# Fitting a nanobody to a Sphingomonas STAS/SEC14 domain-containing protein

How can a binder cover a greasy surface while also satisfying the polar groups that run through it? This site on a STAS/SEC14 domain-containing protein from Sphingomonas poses that problem. Its helices present methionine and leucine, while the neighbouring loops mix prolines, positive charges and backbone groups available for hydrogen bonding.

Target sequence: MYDVSFDHDAQLLAIRWHRIFTPDEVVAYTRDVMRQFLAAHFRPGYRLMIDMSACGPQAQETLAALAQHMGPFPKASRIAIVAISAVLRGQVRRVMTQSYMRLFDDAAAARGWVVE

Starting nanobody (VHH): QVQLQESGGGLVQPGGSLRLSCSASGSVSRIYIMGWYRQALGKQRELVANIIRDDITSYIDSVKGRFTISRDNAKNMVYLQMNSLKPEDTAVYFCNAYPGGFSDDADNYEYWGQGTQVTVSS

Computed backbone of the complex, before any changes:
């Protein structure tokens, strides 16, 4: 469903989504990512990359669940999202309007920017 | 905007127990993760245990089975029950809290208490 990696040298939390999530899967995902974040000894101010290049548009109920469950997550200093689908990119832009967030269509470019 | 106050430190013999408490006051509605760190003399501060709102916990390996973190959400209190204490547990213990949420503000990423000394000595 997804892969999670921590790069301590870059202070980067990298997540790759392999498919779209249901609302119930969002709950399990957020708990699992939080548990791994704590176990990895990451702190606020980390770098976050979410690669959604394998994903199409997300259901509105999934987006609402993401906002509810990931909204309280410890604050990243930069967030890069990789999305290819035009509809998904529109969905991401509407919910990720913060100045430290940036949308990409290329994973290498996203990684280069998020770790600067 | 959040104040953390530790208590419960002291001197104890090896094998003994202590319970640390941390109270949070101020703008506590945004606090999502609380925890304990420790710093031994001449060493870097290290994580001991964390707990989130829904009681997901994490411990470093050296304290698993001996220490228990718990939280009273109604009182904004976090506790560290320390059993089977060893001399290597000697350190200043700090309460820590992480705010959550998405914000444009470049505000505090975390809050710390002043620390409480734990000494394990025969």
């Amino acid at each position: 469903m997804y892969d999670v990696s921590f790069d301590h040298d870059a202070q980067l939390l990298a997540i790759r989504w392999h498919r779209i999530f249901t609302p119930d899967e969002v709950v399990a995902y957020t708990r699992d990512v939080m548990r791994q974040f704590l176990a990895a000894h990451f702190r606020p101010g980390y770098r976050l990359m979410i690669d959604m290049s394998a994903c199409g548009p997300q259901a509105q109920e999934t987006l609402a669940a993401l906002a509810q469950h990931m909204g309280p997550f410890p604050k990243a200093s930069r967030i890069a999202i990789v999305a290819i689908s035009a509809v998904l990119r529109g969905q991401v832009r509407r919910v990720m309007t913060q100045s430290y967030m940036r949308l990409f269509d290329d994973a290498a470019a996203a990684r280069g920017w998020v770790v600067e | 905007q959040v104040q953390l106050q530790e208590s419960g430190g002291g001197l104890v013999q090896p094998g003994g127990s202590l319970r640390l408490s941390c109270s949070a006051s101020g703008s506590v509605s945004r606090i999502y993760i609380m925890g304990w760190y420790r710093q031994a003399l001449g060493k870097q501060r290290e994580l001991v245990a964390n707990i989130i709102r829904d009681d997901i916990t994490s411990y470093i390996d050296s304290v698993k089975g001996r220490f228990t973190i718990s939280r009273d959400n109604a009182k904004n209190m976090v506790y560290l029950q320390m059993n089977s204490l060893k001399p290597e547990d000697t350190a200043v213990y700090f309460c820590n809290a992480y705010p959550g949420g998405f914000s444009d503000d470049a505000d505090n990423y975390e809050y710390w208490g002043q620390g409480t000394q734990v000494t394990v000595s025969s």

Residues are numbered sequentially along each chain, without an antibody numbering scheme. Every complex here is a computed structure, and every binding outcome is predicted from it, not measured.

At the start, the binder's CDR1 and CDR2 loops rest against the target helix carrying M34 and L38. CDR3 lies along the target loops containing P44 and G71, and binder E110 forms a salt bridge with target R43. Each candidate is compared with the reference, the best design so far, and its substitutions carry forward only if it becomes the new reference.

## Y109V

What happens when a CDR3 tyrosine shrinks to valine?

Computed binding stays about level, so the starting design remains the reference. Binder Y109 lies against target P44, G45 and K75, whereas valine finds no lasting partner. Elsewhere, binder I56 gains target M34 and binder F102 loses target M101. The tyrosine's contacts appear dispensable in this setting.

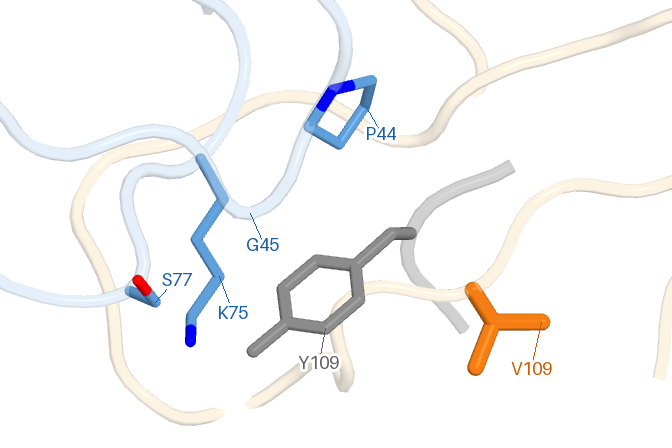
Y109V beside target P44, G45 and K75, with the old side chain gray, the new one orange and target residues blue. These views use one predicted model apiece and draw its polar contacts as dashes; the text goes by what most predictions agree on, which may be fewer bonds.

## I52Y + D104V

How does the binder fare with tyrosine in CDR2 and valine replacing a CDR3 aspartate?

It is less likely to bind, by the model, and both are dropped. Binder I52 sits against target M34 and L38, while D104 only grazes target Q98. The candidate cannot be placed reliably. A large ring may crowd the helix, but the two effects cannot be separated.

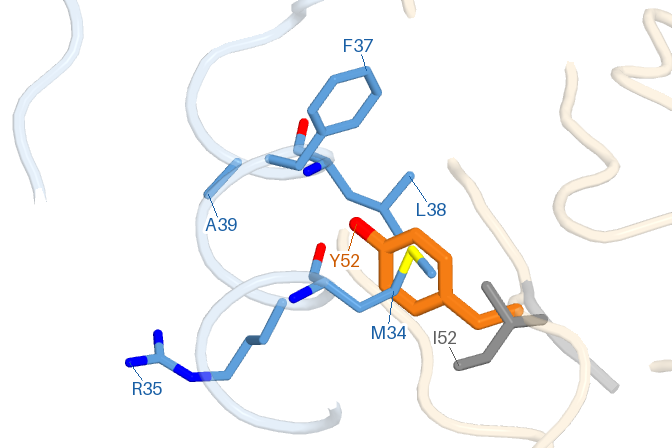
I52Y laid onto the earlier design's pose, near target M34, R35 and L38.

## D104Q

Does it matter if that aspartate alone becomes a neutral glutamine?

Computed binding hardly moves, and the reference stands. The aspartate's faint contact with target Q98 suggests there is little to lose. The new pose is uncertain, however, so what glutamine does there is unknown.

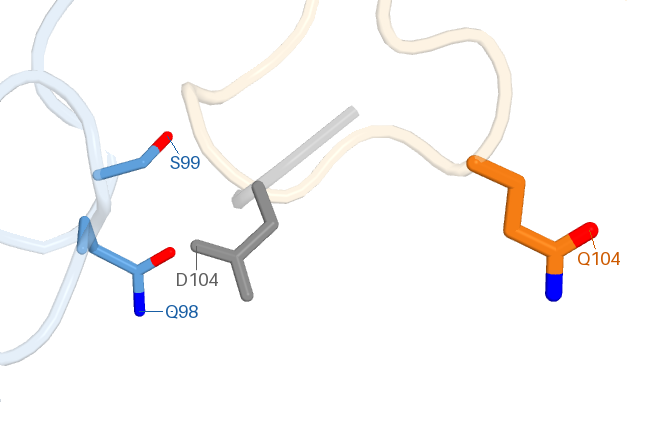
D104Q laid onto the earlier design's pose, near target Q98 and S99.

## Y98M

What follows from trading a CDR3 ring for a flexible methionine?

Computed binding goes up, and Y98M enters the reference. The tyrosine touches target P44; methionine keeps that contact and also reaches target P74. A pliable nonpolar chain plausibly fits these proline rings better. The gain comes even though binder S58 loses its contact with target L38.

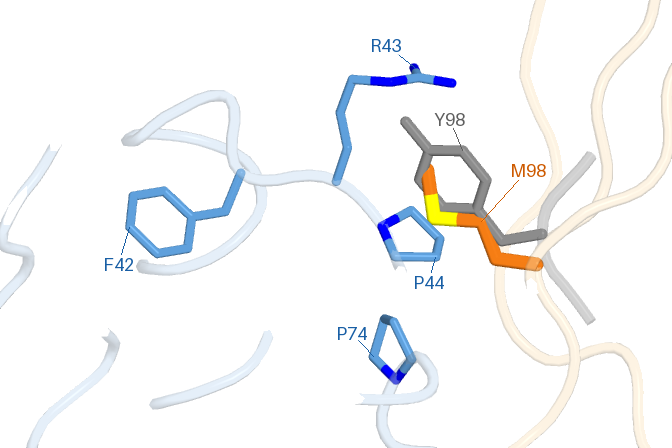
Y98M with target R43, P44 and P74.

## M98L

Is leucine interchangeable with this methionine?

By the model, the leucine candidate is less likely to bind, so methionine stays. Binder L98 still meets target P44 but no longer reaches P74. Both side chains are nonpolar and similar in size, which points to shape, and the missing proline contact, as the likely difference.

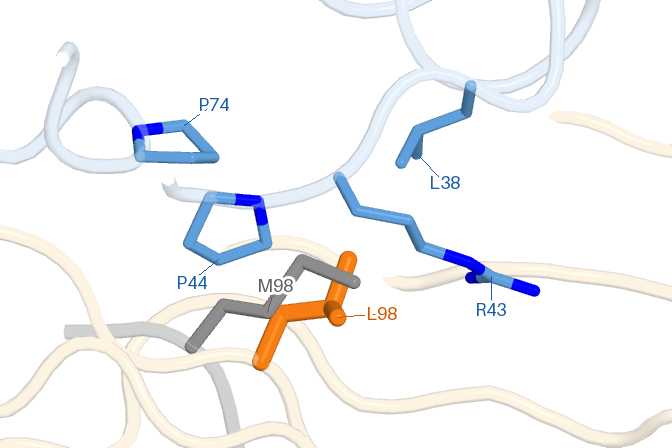
M98L with target L38, P44 and P74.

## I56L + G101P

What comes of leucine in CDR2 together with proline in CDR3?

Computed binding goes down, and neither is kept. In the reference, binder I56 leans on target R35, and the backbone of binder G101 hydrogen-bonds to the backbone of target G71 and F73. Proline lacks an amide hydrogen and restricts the chain, so it could disrupt that pairing. With no dependable pose and a second substitution present, this remains an inference.

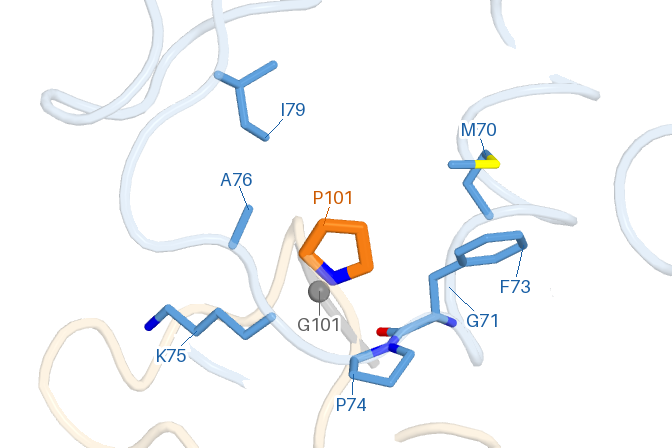
G101P near target G71, F73 and P74.

## G100Q + D107V + N108G

How does CDR3 respond to losing one glycine, gaining another and swapping an acid for valine?

Computed binding is about the same, and the reference is retained. Binder Q100 settles against target G71, which glycine only brushed. Binder D107 and N108 had no stable partners; now the V107 backbone hydrogen-bonds to target K75, and G108 skims the same lysine. Binder residues 103 to 105 also gain hydrogen bonds, but in CDR1, Y32 loses target M34 and I33 loses target L38. The gains and losses may cancel.

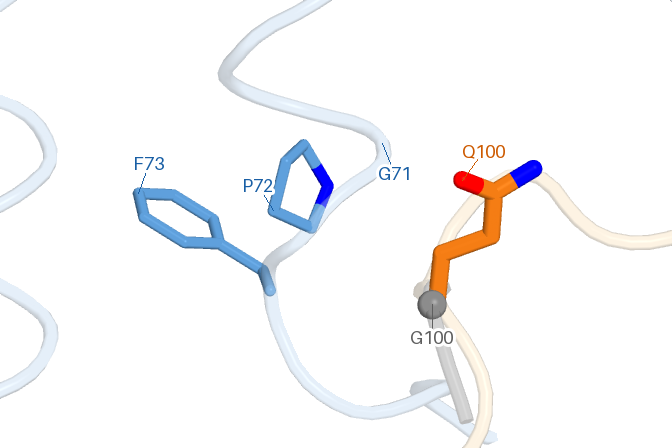
G100Q beside target G71, P72 and F73.

## I33K + D104Q + A106Q

What if CDR1 takes a lysine while CDR3 takes two glutamines?

The candidate is far less likely to bind, by the model, and is discarded. Binder I33 nestles among target M34, L38 and P74, whereas binder D104 and A106 lightly touch target Q98 and K75, respectively. No trustworthy pose emerges. Burying a charge among nonpolar groups is costly, making lysine the main suspect, though it is not tested alone.

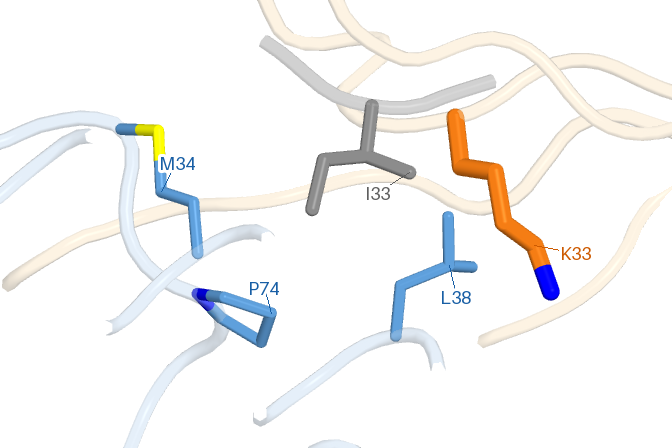
I33K among target M34, L38 and P74.

## F102M + Y109G

What is the effect of removing two aromatic rings from CDR3?

Computed binding changes little, so the reference keeps both rings. Binder F102 contacts target M70, I79 and M101. Methionine instead meets target F73 and I79, with its backbone bonding to target G71 and Y100. Binder G109 gives up the tyrosine's contacts, and nearby hydrogen bonds shift, with binder G101 switching from target G71 to P72. The loop seems able to compensate by rearranging.

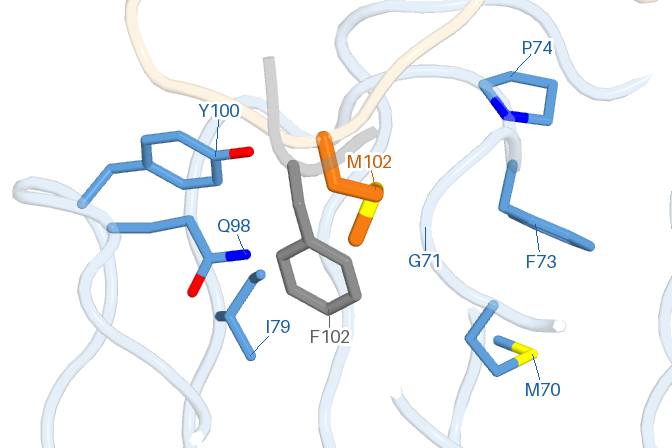
F102M with target M70, F73, I79 and Y100.

## Y32L + D104Y

Suppose CDR1 loses a tyrosine and CDR3 gains one: what then?

Computed binding falls steeply, and the pair is rejected. Binder Y32 spans target M34 and P72, while D104 sits at the fringe by target Q98. Leucine may cover that span poorly, or the new ring may be hard to accommodate. The modelled pose is too uncertain to decide.

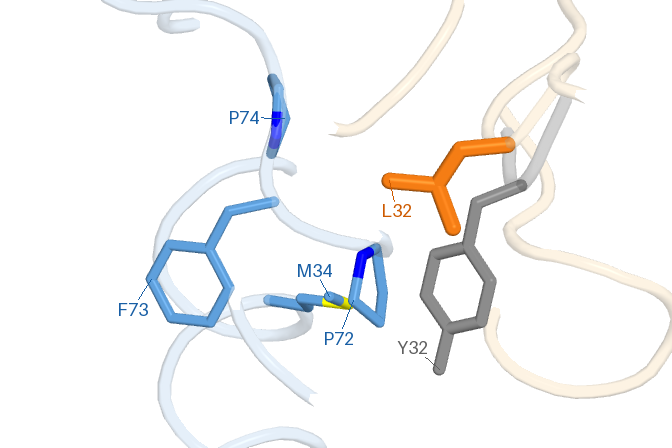
Y32L near target M34, P72 and P74.

## M98F + F102Y

How do a new ring at binder position 98 and a hydroxyl at 102 fare together?

They make binding less likely, by the model, and the reference holds. Binder F98 touches target P44 and P74, as methionine does, so reaching both prolines is no guarantee. Binder Y102 keeps target I79 and M101 but loses M70. Either a hydroxyl in nonpolar surroundings or a rigid ring by the prolines could be responsible.

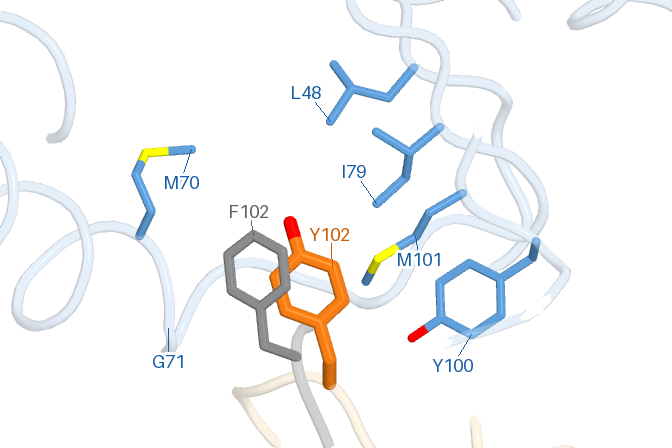
F102Y with target L48, M70, I79 and M101.

## M98Y + Y109A

What happens when tyrosine returns to binder position 98 and alanine takes 109?

Computed binding drops sharply, and neither carries forward. The substitutions alter side chains that both lie against target P44, and the candidate has no reliable pose. Undoing Y98M probably explains part of the loss. Smaller residues at 109 are tolerated in earlier candidates, so the contacts do not explain its full size.

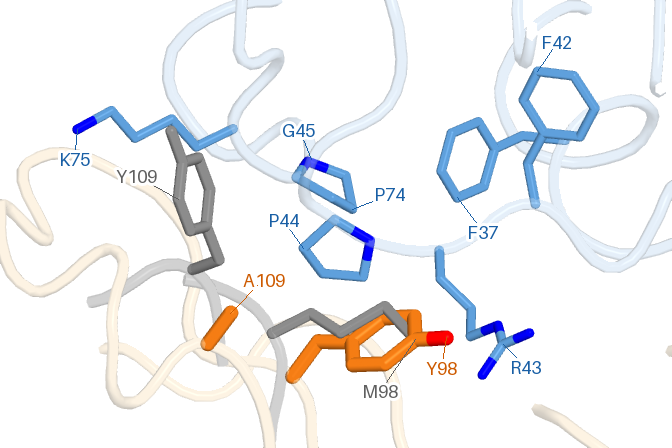
M98Y + Y109A near target P44, G45, P74 and K75.

## P99I + Y109M

Does replacing a CDR3 proline with isoleucine, alongside methionine at 109, shift the prediction?

The candidate is about as likely to bind as the reference, by the model, and is not adopted. Binder P99 only skirts target F73, P74 and K75, whereas I99 forms a backbone hydrogen bond with that lysine's backbone. Binder M109 keeps target P44 and G45 but loses K75. Binder S58 and S103 also gain contacts, yet the additions bring no clear benefit.

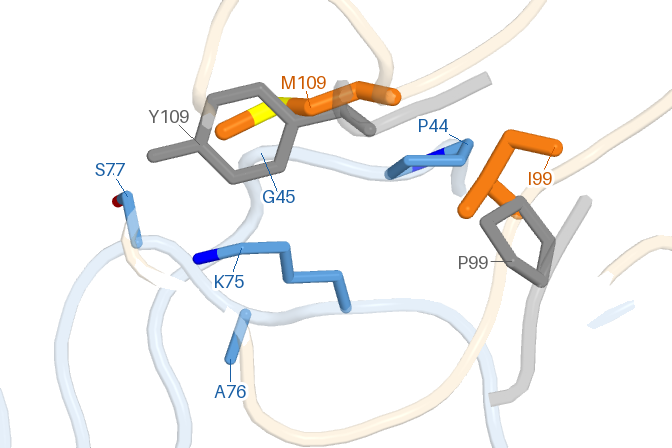
P99I + Y109M beside target P44, G45 and K75.

## I52L + A106S

What results from moving a methyl branch in CDR2 and adding a hydroxyl in CDR3?

Computed binding rises greatly, and both substitutions join Y98M in the reference. Binder L52 only brushes target M34, L38 and P72, where isoleucine pressed against the first two. Nearby, binder S58 now rests on target L38 and hydrogen-bonds to its backbone. The backbone of binder S106 bonds to target K75, which alanine scarcely reached. Meanwhile, binder D105 loses its bond to that lysine, and Y32 loses target M34.

The loops may be seating differently, but these modest shifts do not clearly account for so large a gain, and neither substitution can claim it alone.

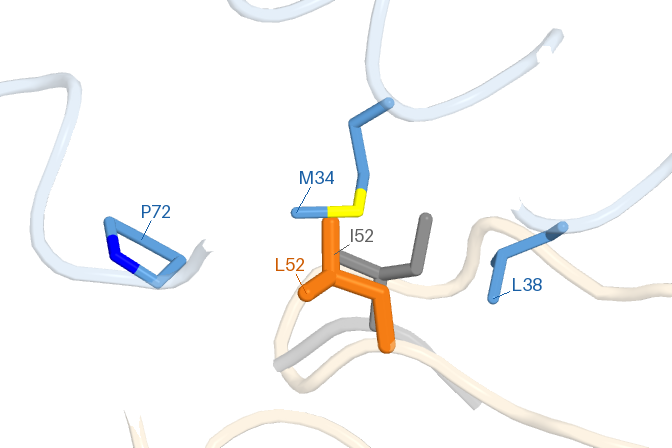
I52L with target M34, L38 and P72.

## S58Y + Y109W

How does the interface take larger aromatic side chains in CDR2 and CDR3?

Binding becomes much less likely, by the model, and the reference is unchanged. Binder W109 extends the tyrosine's footprint to target A76 and S77. Binder Y58 touches target L38 and A39 but forfeits serine's hydrogen bond to the L38 backbone. Binder I56 also loses target R35, and binder W112 replaces Y37 against target R43. The added bulk may displace a better fit.

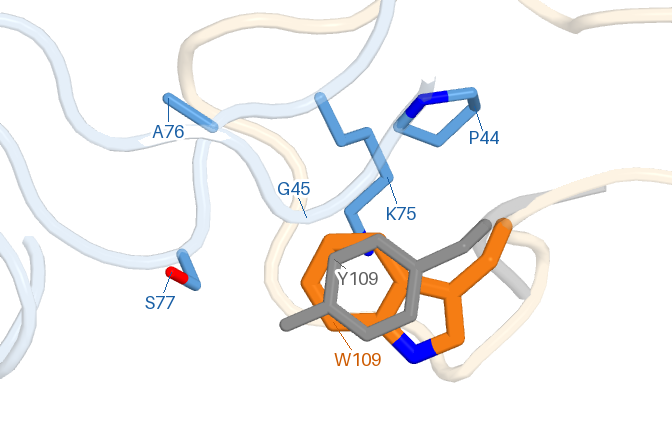
Y109W with target P44, K75, A76 and S77.

## G100A

What difference does a single methyl group on a CDR3 glycine make?

Computed binding goes down a long way, so glycine stays. Binder G100 hovers by target G71, P72 and F73, and alanine makes firmer contact with P72. The methyl might disturb the adjacent backbone pairing. However, the larger glutamine is tolerated here in an earlier candidate with other substitutions, so simple lack of room is an inadequate explanation.

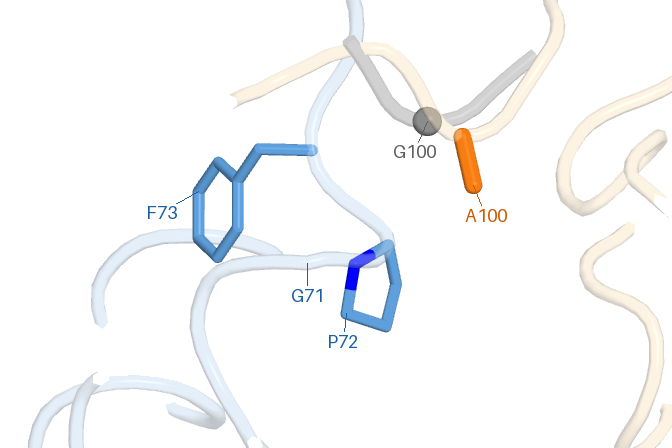
G100A beside target G71, P72 and F73.

## I56V + M98V + S103F

What if two binder side chains shrink to valine while a CDR3 serine becomes phenylalanine?

This candidate is more likely to bind, by the model, and all three enter the reference. Binder V56 keeps target R35 but releases L38, and binder V98 still touches target P44 and P74. Where S103 merely grazed target Q98, F103 lies on target A67, M70 and G71. Binder I33 gains target F37, L52 closes on target L38, and S58 hydrogen-bonds to target H41. The ring's new nonpolar contact is an attractive explanation, but no candidate isolates it.

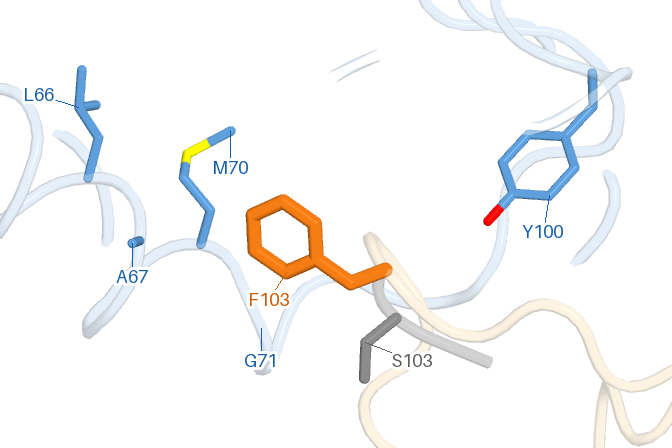
S103F with target A67, M70 and G71.

## Y32H + S106R

How do histidine in CDR1 and arginine in CDR3 compare with the residues they replace?

Computed binding holds roughly steady, and neither is taken up. Binder H32 rests on target P72 as tyrosine does. Binder R106 preserves the hydrogen bond to target K75, plausibly because that bond uses the binder's backbone.

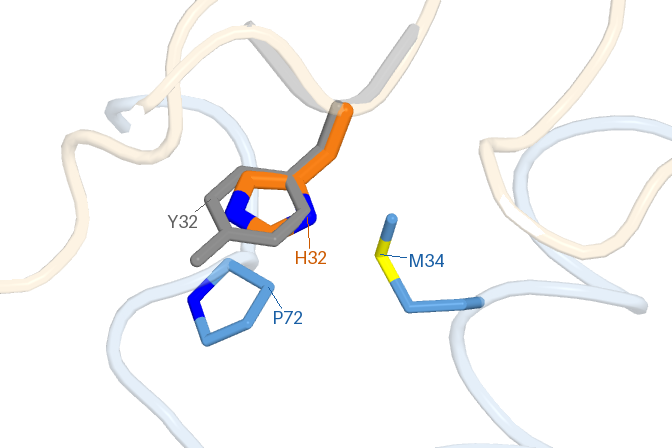
Y32H near target M34 and P72.

## I51V

Does trimming a carbon from this CDR2 isoleucine register?

The model finds no appreciable change in binding, and isoleucine stays. Either binder residue makes only glancing contact with target L38, so the extra carbon probably contributes little to the interface.

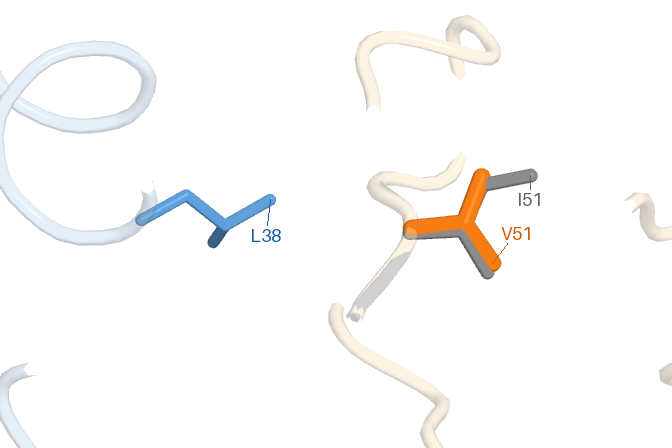
I51V near target L38.

## The resulting design

The best design overall is the reference reached with I56V + M98V + S103F. Relative to the start it carries I52L + I56V + Y98V + S103F + A106S. Its computed binding is far higher, and its interface is predicted with confidence.

Final sequence: QVQLQESGGGLVQPGGSLRLSCSASGSVSRIYIMGWYRQALGKQRELVANILRDDVTSYIDSVKGRFTISRDNAKNMVYLQMNSLKPEDTAVYFCNAVPGGFFDDSDNYEYWGQGTQVTVSS

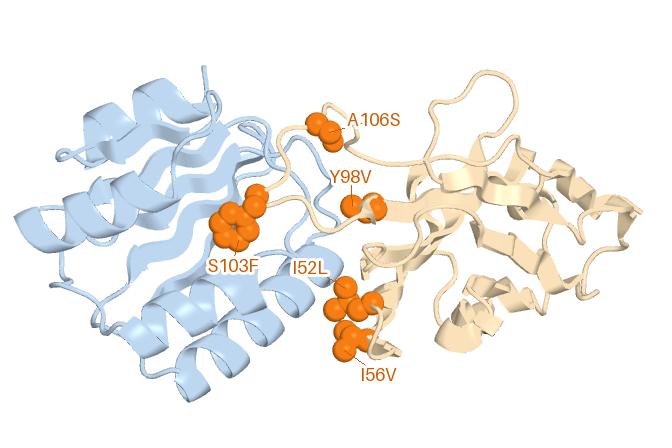
The final complex, with the target pale blue, the binder pale orange and side chains that differ from the start as orange spheres.

## What this target wants from a binder

Along the target helix bearing M34, R35 and L38, the predictions favor moderately sized nonpolar side chains: binder I33, L52 and V56. Beside them, the small, polar S58 hydrogen-bonds to target H41 and the L38 backbone.

In CDR3, they favor a nonaromatic, hydrophobic residue at 98 that reaches target P44 and P74, as methionine and valine do in their respective designs. Binder G100 and G101 lie along the target loop at G71 to F73, with G101 and F102 pairing backbone to backbone. Binder F102 and F103 cover the nonpolar surface around target M70, though methionine at 102 is tolerated in one combination. The backbones of binder D104 and S106 engage target K75, while binder Y37 and E110, both untested, hold target R43. Binder Y109 appears less important than its contacts suggest.

The predictions argue directly against leucine at binder position 98 and alanine at 100. With less certainty, since they come in combinations, they discourage charge at 33, proline at 101, leucine at 32, tyrosine at 102, and bulky rings at 52 or 58. Throughout, additional contacts alone are a poor guide to higher computed binding.